Engineer: A phenylalanine on the tail of our target, an ArsR family transcriptional regulator, stands out at the binding site.

The target sequence is: MENHLPGYIDFELKYDFICSNKNRAVIFYALACYKNGIQPEKLANLLGLSHRTVLYHLDILNYYGLAEVKEYRERGYKLIRALWGLNTKNKEIQKLLRKLKHAFNFKERV

The starting minibinder, 90 residues long, is: MARELLAALARQARERGDYRLLLLVYALAFMLDIAEEAESPEERRRRYESGMEYLRRYARHFAEEMGEEEARRLEERYLEALRSVYEQLQ

The predicted pose of the binder on its target:
Amino acid sequence: MENHLPGYIDFELKYDFICSNKNRAVIFYALACYKNGIQPEKLANLLGLSHRTVLYHLDILNYYGLAEVKEYRERGYKLIRALWGLNTKNKEIQKLLRKLKHAFNFKERV
Amino acid sequence: MARELLAALARQARERGDYRLLLLVYALAFMLDIAEEAESPEERRRRYESGMEYLRRYARHFAEEMGEEEARRLEERYLEALRSVYEQLQ
């Protein structure tokens, strides 16, 4: 990080991008939970979203370098069955993941 | 950042009375707690067991608002999600 703001500006734009759509936000968060990846169909079932909606957002997240295929489950041509996860080699994702230890605690009484 | 987003979703859900979203947010938080680096396999198992306990409590609590059948369906779904995150790390 050589410039005083370049990484910060880029990170804020990606954060705003993720937050601008509820479905993209919950998809992003679910990906963070599956360190070895999750299939789009299982992600869709978990989130109560259509398979099409999940694939749409995964493609967008991938384009911006936030998500990636972790493993091809069958033949390499079927991205719909691949395991998807966050791009942990992306430094901006690493910054975000480091804040996960400040996990907001839902173990408080309902 | 990630925590702030989840908290914001929870606040929105609570304000709107959207108990389906609120239960999802709790499930994601428990899944994330399981997924975070643990000092030992025993600590990760404790997180998993605790997450299951609290998820059941919240699903039961929200059944009054979302309906018994829907709460039971979501509980089953999210308990399976917690299990899948835990098992992936074994």

Analyst: All the structures and binding outcomes here are computed, and none is measured. I mark target residues as such; the rest are the binder's. Initially, the binder's second helix lies against that phenylalanine, target Phe106, and target Tyr29 and Cys33. Its fourth helix covers target Tyr34 and Leu46.

Engineer: Does the first trial, Ala2Glu, Asp33Tyr and Arg57Glu, improve or worsen binding?

Analyst: It improves predicted binding and becomes the current lead. Position 2 leaves target Leu96, position 33 gives up a salt bridge to target Lys107, and position 57 still has no lasting partner. Tyr78 gains contact with target Leu46, but the contacts hardly explain the improvement.

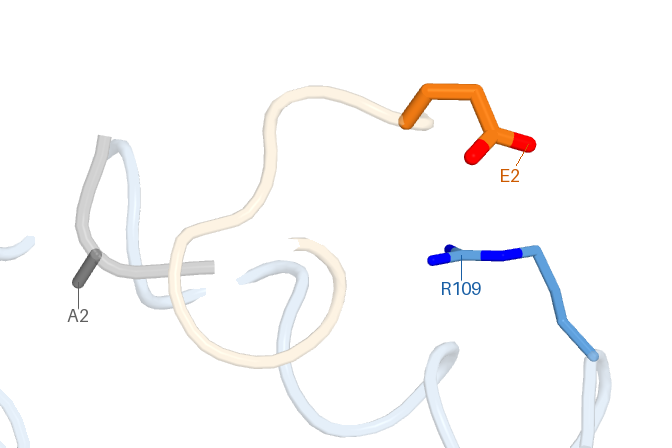
Ala2Glu with target Arg109, the old binder overlaid on the new pose, with the old side chain gray, the new orange and target residues blue. Here and below, any dashes link polar atoms that lie close in one sampled model; the text follows the consensus of the predictions, so the two can differ.

Engineer: I need a binder at least as good as the current lead. Does Tyr26Gln with Phe30Trp and Ala81Tyr clear that bar?

Analyst: No, it is predicted to fall far short. No reliable pose emerges. Ala81 sits against target Leu46, where tyrosine may be too bulky, but any of the swaps could be responsible.

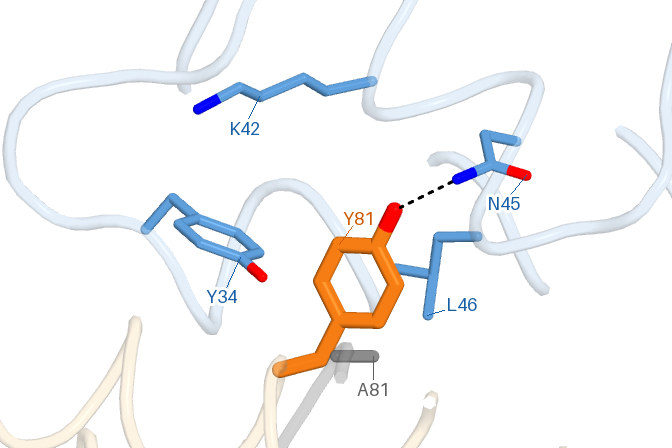
Ala81Tyr with target Tyr34, Asn45 and Leu46.

Engineer: Ala7Glu, Leu21Ala and Arg77Glu: keep or toss?

Analyst: Toss; modelled binding worsens sharply. Glu7 reaches target Phe104, but the shortened Ala21 loses target Lys22. Glu77 drops arginine's hydrogen bond to the target Asn45 backbone, plausibly because a carboxylate cannot donate one.

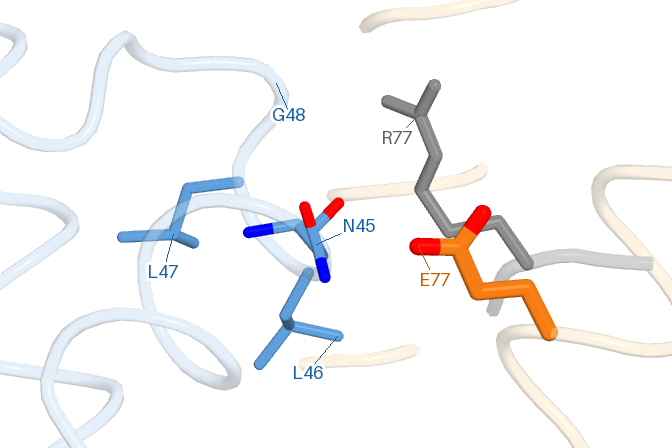
Arg77Glu with target Asn45 and Leu46.

Engineer: Do Ser50Glu and Arg77Lys help or hurt?

Analyst: They help predicted binding, and both carry forward. Glu50 forms a salt bridge with target Lys107, where serine had no partner. Lys77 hydrogen bonds to the backbone of target Leu46 as well as Asn45, and Tyr33 gains a hydrogen bond to target Lys107. Either swap could account for the gain.

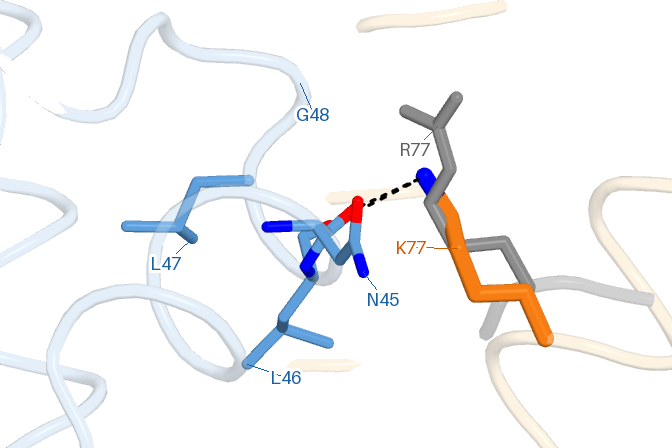
Arg77Lys with target Asn45 and Leu46.

Engineer: Does the variant with Glu4Pro, His61Arg and Val85Ala at least match the current lead?

Analyst: No, its computed binding is far weaker. Pro4 loses a hydrogen bond to the target His102 backbone. Arg61 trades contact with target Val110 for a potentially repulsive place near target Arg109. The smaller Ala85 retains target Tyr34 but no longer reaches target Cys33.

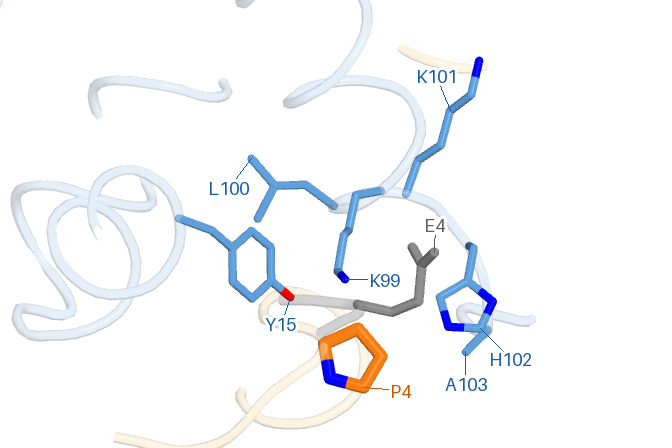
Glu4Pro with target Tyr15 and His102.

Engineer: Leu5Gly, Phe30Tyr and Glu65Gln: keep or toss?

Analyst: Keep; predicted binding improves, making this the current lead. Gly5 exchanges leucine's packing against target Cys19, Ala25 and Tyr29 for a backbone hydrogen bond to target Tyr15. Leu6 gains a backbone bond to target Leu100 and contact with target Phe104, so glycine may let the chain settle differently. Tyr30 stays on target Phe106, and position 65 remains off the interface.

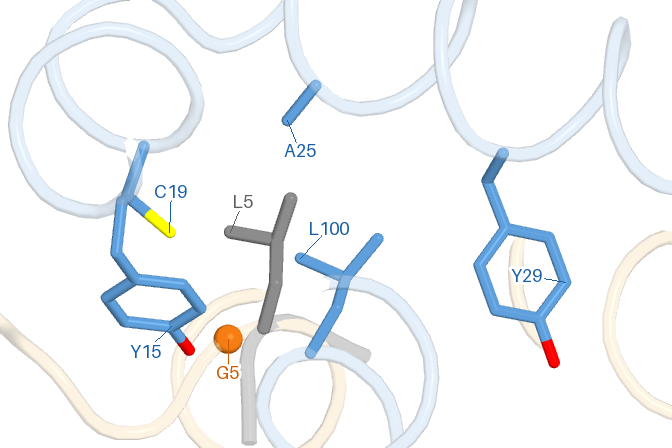
Leu5Gly with target Tyr15, Cys19, Tyr29 and Leu100.

Engineer: Do Ala29Val and Tyr58Val improve or worsen binding?

Analyst: They worsen it in the prediction. Val29 still meets target Phe104 and Phe106, and Val58 target Val110. However, Tyr26 loses target Phe106 and Leu28 loses target Tyr29, suggesting that extra bulk at binder position 29 disturbs its neighbours.

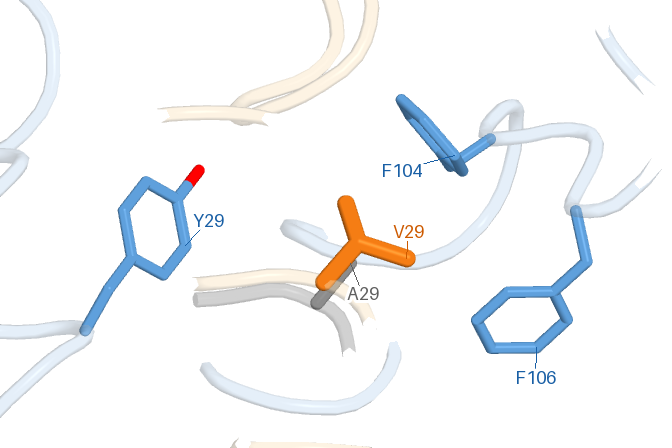
Ala29Val with target Tyr29, Phe104 and Phe106.

Engineer: Does Val25Leu with Leu32Met and Tyr33Arg clear the bar?

Analyst: Yes, its predicted binding roughly matches the current lead, which stays in place. Leu25 retains target Phe104, and Met32 adds target Leu97. Arg33 keeps target Phe106 but puts positive charge near target Lys107, which loses its bonds to binder positions 33 and 50. Gains and losses may cancel.

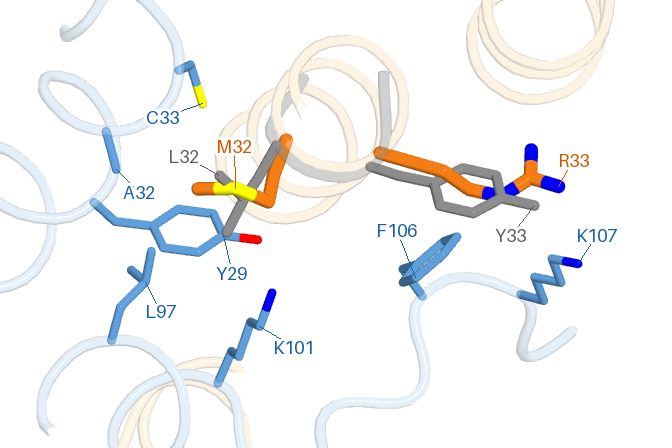
Leu32Met and Tyr33Arg with target Leu97, Phe106 and Lys107.

Engineer: Should we keep or toss Arg14Phe, Tyr54Ala and Glu57Arg?

Analyst: Toss; binding is expected to weaken. Alanine removes both Tyr54's packing against target Lys107 and its hydrogen bond to the target Glu108 backbone. Positions 14 and 57 lose only glancing contacts, so the missing tyrosine seems the likeliest cause.

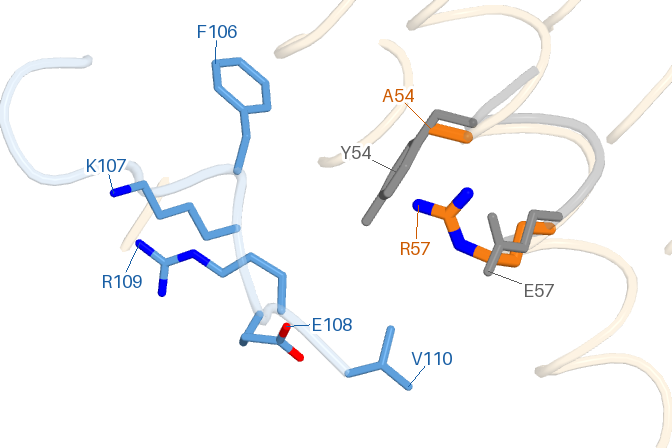
Tyr54Ala and Glu57Arg with target Lys107, Glu108 and Arg109.

Engineer: Which way do Leu6His, Leu28Ile and Leu89Phe move binding?

Analyst: They weaken modelled binding. His6 loses its packing and backbone bond with target Leu100. Ile28, which branches closer to the backbone than leucine, no longer reaches target Ala30 or Leu47. Phe89 simply keeps target Lys35.

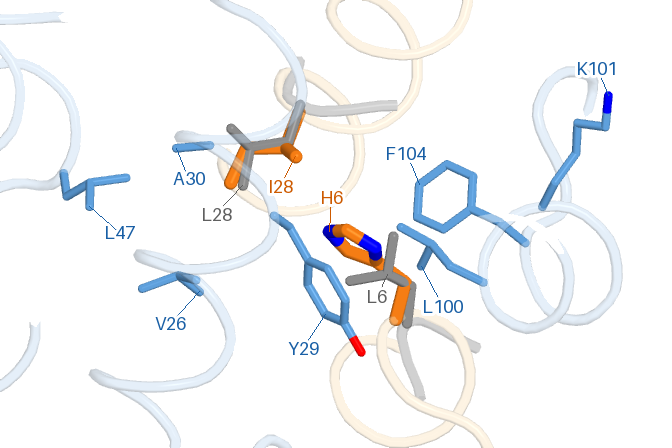
Leu28Ile and Leu6His with target Ala30, Leu47 and Leu100.

Engineer: Is the trial of Arg3Pro, Ala7Phe and Leu89Tyr at least as good as the current lead?

Analyst: No, the prediction falls short. Pro3 settles against target Tyr15 and Lys99, Phe7 adds target Ala103, and Tyr89 retains target Lys35. But Ala10 and Val25 come away from target Phe104, and Leu6 loses its backbone bond, which may outweigh the additions.

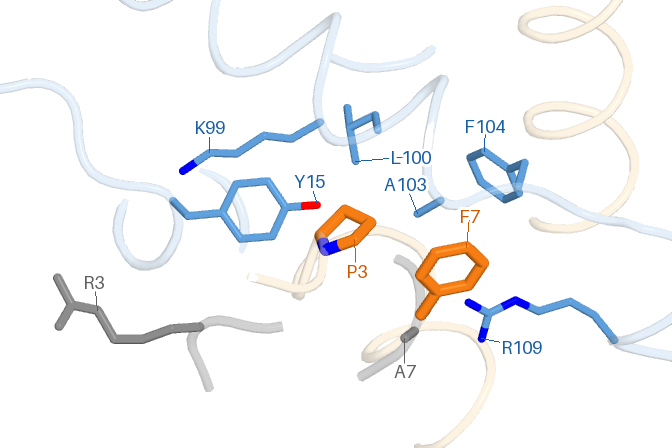
Arg3Pro and Ala7Phe with target Tyr15, Ala103 and Phe104, the old binder overlaid on the new pose.

Engineer: Arg3Ile, Tyr26Asp and Leu89Ala: keep or toss?

Analyst: Toss; predicted binding is much worse. Asp26 gains a salt bridge to target Arg109 but abandons target Phe104 and Phe106, whose rings probably suit an aromatic partner. Ala89 loses target Lys35, while Ile3, like arginine, only grazes target Tyr15.

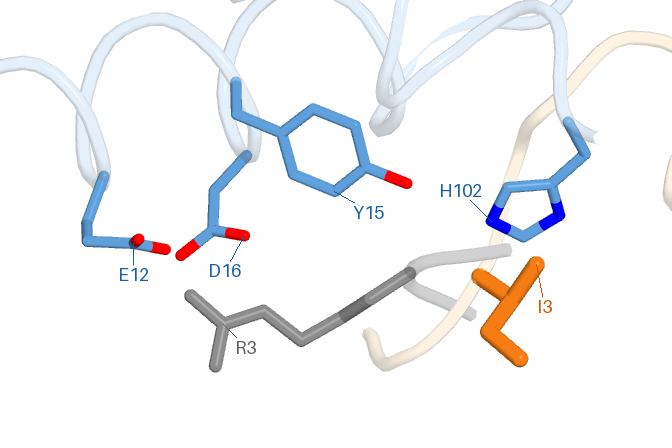
Arg3Ile with target Tyr15 and Asp16.

Engineer: Do Arg3Asn, Leu32Trp and Tyr33Asp improve or worsen things?

Analyst: They worsen computed binding. Trp32 reaches further, to target Leu97, Leu100 and Lys101, but Asp33 loses target Phe106 and Lys107. Asn3 stays peripheral, and the nearby backbone's bonds to target Tyr15 and Leu100 disappear.

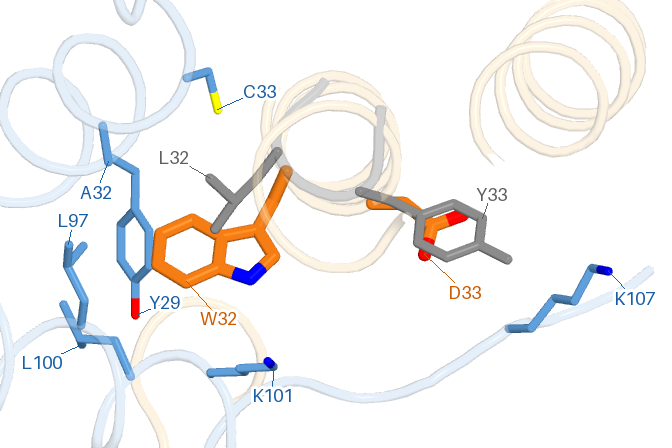
Leu32Trp and Tyr33Asp with target Leu97, Leu100 and Lys107.

Engineer: Does Glu4Tyr with Leu28Tyr and Tyr78Phe measure up to the current lead?

Analyst: No, it is predicted to fall far below. Tyr28 keeps leucine's partners and adds a hydrogen bond to the target Val26 backbone, while Phe78 stays on target Leu46. Position 4, once loosely engaged, now lies along target Cys19 to Lys22, and Gly5 loses target Tyr15. The added rings may force a poorer fit.

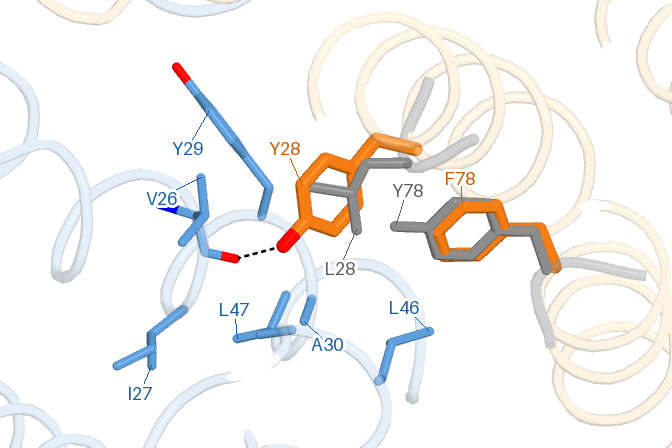
Leu28Tyr and Tyr78Phe with target Val26, Tyr29 and Leu46.

Engineer: Keep or toss Leu24Tyr, Tyr30Leu and Leu32Phe?

Analyst: Toss; modelled binding drops steeply. Tyr24 adds target Val26, Phe32 adds target Leu97, and Leu30 retains target Phe106. Tyr33 loses its hydrogen bond to target Lys107 and Tyr78 leaves target Leu46, though these losses do not clearly explain so large a drop.

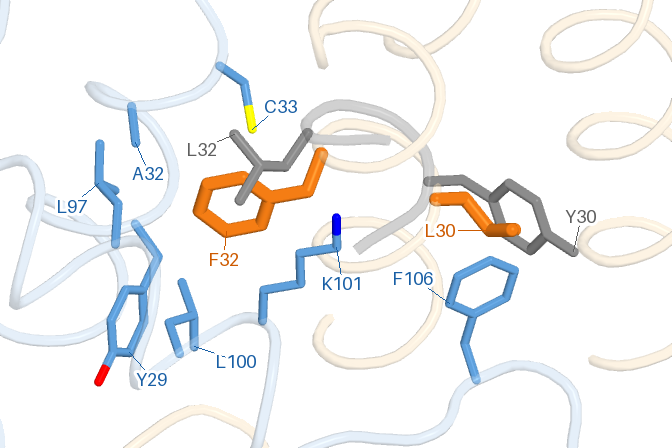
Leu32Phe and Tyr30Leu with target Tyr29, Leu97 and Phe106.

Engineer: Do Arg3Phe, Leu21Ala and Tyr33Phe strengthen or weaken binding?

Analyst: They are predicted to weaken it. Phe3 gains packing against target Tyr15 and Cys19, but Ala21 again loses target Lys22. Phe33 holds target Phe106 yet lacks the hydroxyl to bond with target Lys107.

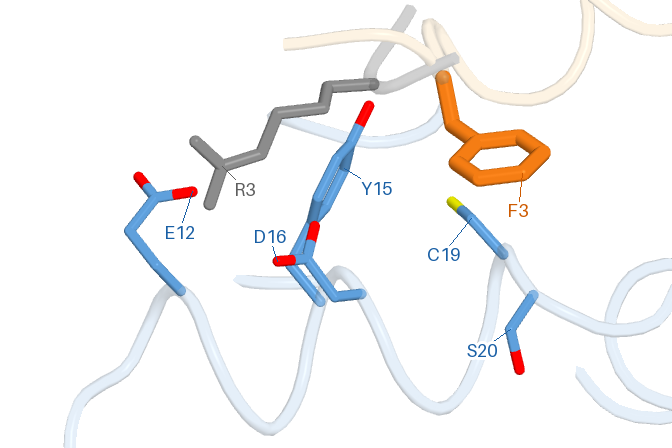
Arg3Phe with target Tyr15 and Cys19.

Engineer: Does Arg3Tyr with Leu28Phe clear the bar?

Analyst: No, expected binding falls short. Tyr3 reaches target Cys19, and Phe28 keeps all of leucine's partners. However, Leu9 and Leu21 leave target Lys22, and Leu32 leaves target Tyr29, perhaps because a new ring displaces the surrounding packing.

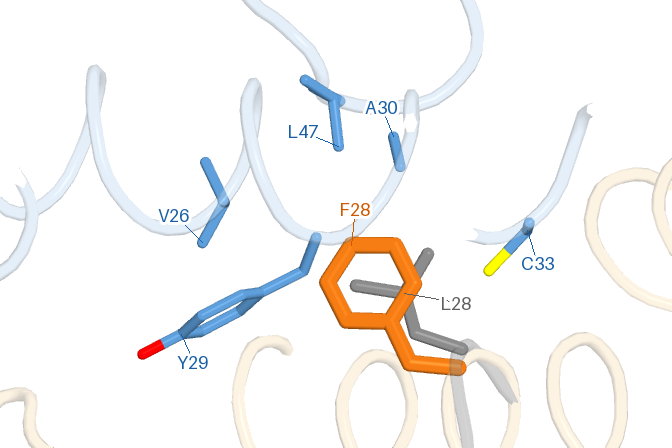
Leu28Phe with target Val26, Tyr29, Ala30 and Leu47.

Engineer: Tyr33Glu, Glu50Gln and His61Phe: keep or toss?

Analyst: Toss; computed binding is far worse. Each swap lets go of the target's tail. Glu33 loses target Phe106 and Lys107, neutral Gln50 cannot make the salt bridge to that lysine, and Phe61 leaves target Val110.

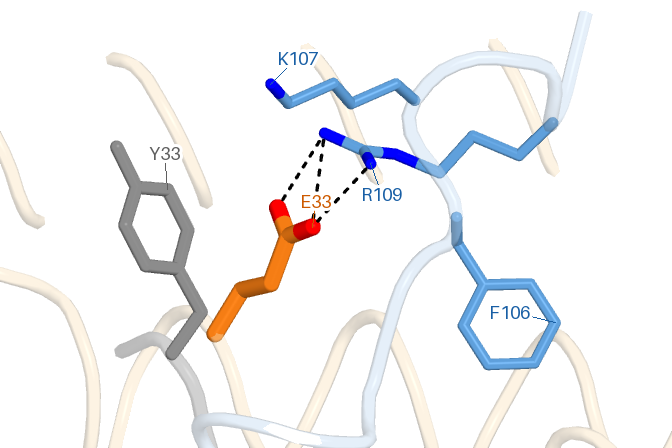
Tyr33Glu with target Phe106 and Lys107.

Engineer: Do Tyr30Phe, Tyr54Glu and Lys77Arg improve or worsen binding?

Analyst: They worsen predicted binding. Phe30 keeps target Phe106, but Glu54 exchanges target Lys107 and Glu108 for a salt bridge to target Arg109. Arg77 still bonds to the backbone of target Asn45, but no longer to that of target Leu46.

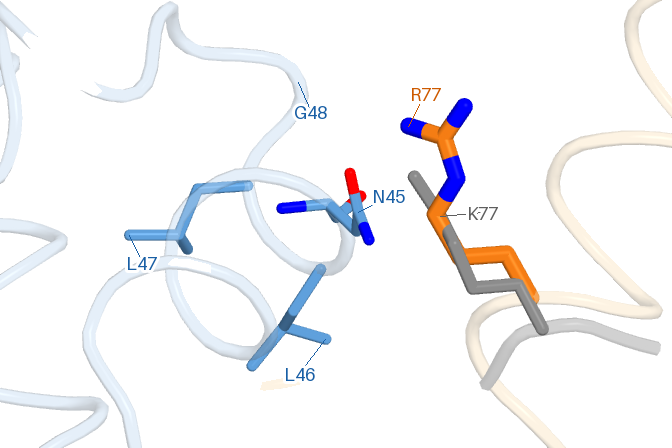
Lys77Arg with target Asn45 and Leu46.

Engineer: Which design is best overall?

Analyst: The one from the sixth trial, predicted to bind far better than the start, with a confidently modelled interface. It carries Ala2Glu, Leu5Gly, Phe30Tyr, Asp33Tyr, Ser50Glu, Arg57Glu, Glu65Gln and Arg77Lys.

Its sequence is: MEREGLAALARQARERGDYRLLLLVYALAYMLYIAEEAESPEERRRRYEEGMEYLREYARHFAEQMGEEEARRLEEKYLEALRSVYEQLQ

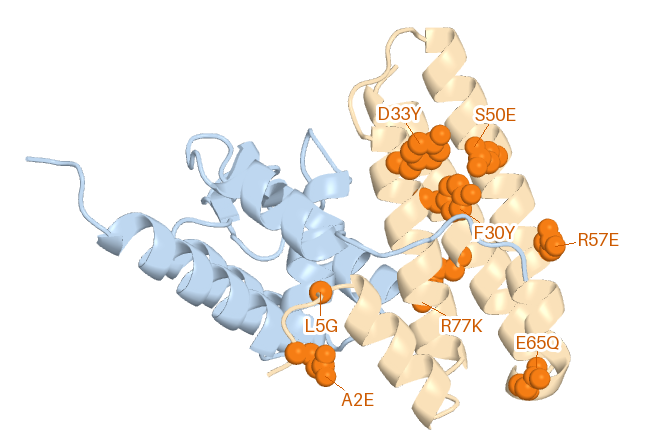
The final complex, with the target pale blue, the binder pale orange and side chains that differ from the start as orange spheres.

Engineer: So what does this target want from a binder?

Analyst: Every trial combines swaps, so individual preferences are inferences. The predictions favor covering target Phe104 and Phe106 with Leu6, Val25, a small Ala29 and tyrosines at 26, 30 and 33. Further along the tail, they favor Tyr33, Glu50 and Tyr54 around target Lys107, and His61 on target Val110.

Around target Tyr29, Cys33 and Leu47, they favor medium-sized hydrophobic side chains: leucines at 24, 28 and 32, with methionine apparently tolerated at 32. They also favor Leu21 against target Lys22, a flexible Gly5, and Lys77 donating hydrogen bonds to the target backbone. Gln88 bonds to that backbone too, but is never varied.

The predictions argue against aromatic rings at 24, 28 or 32, acids at 26, 33, 54 or 77, and trimming Leu21 or Tyr54 to alanine. A swap that adds contacts often comes with losses elsewhere, so judge it across the whole interface.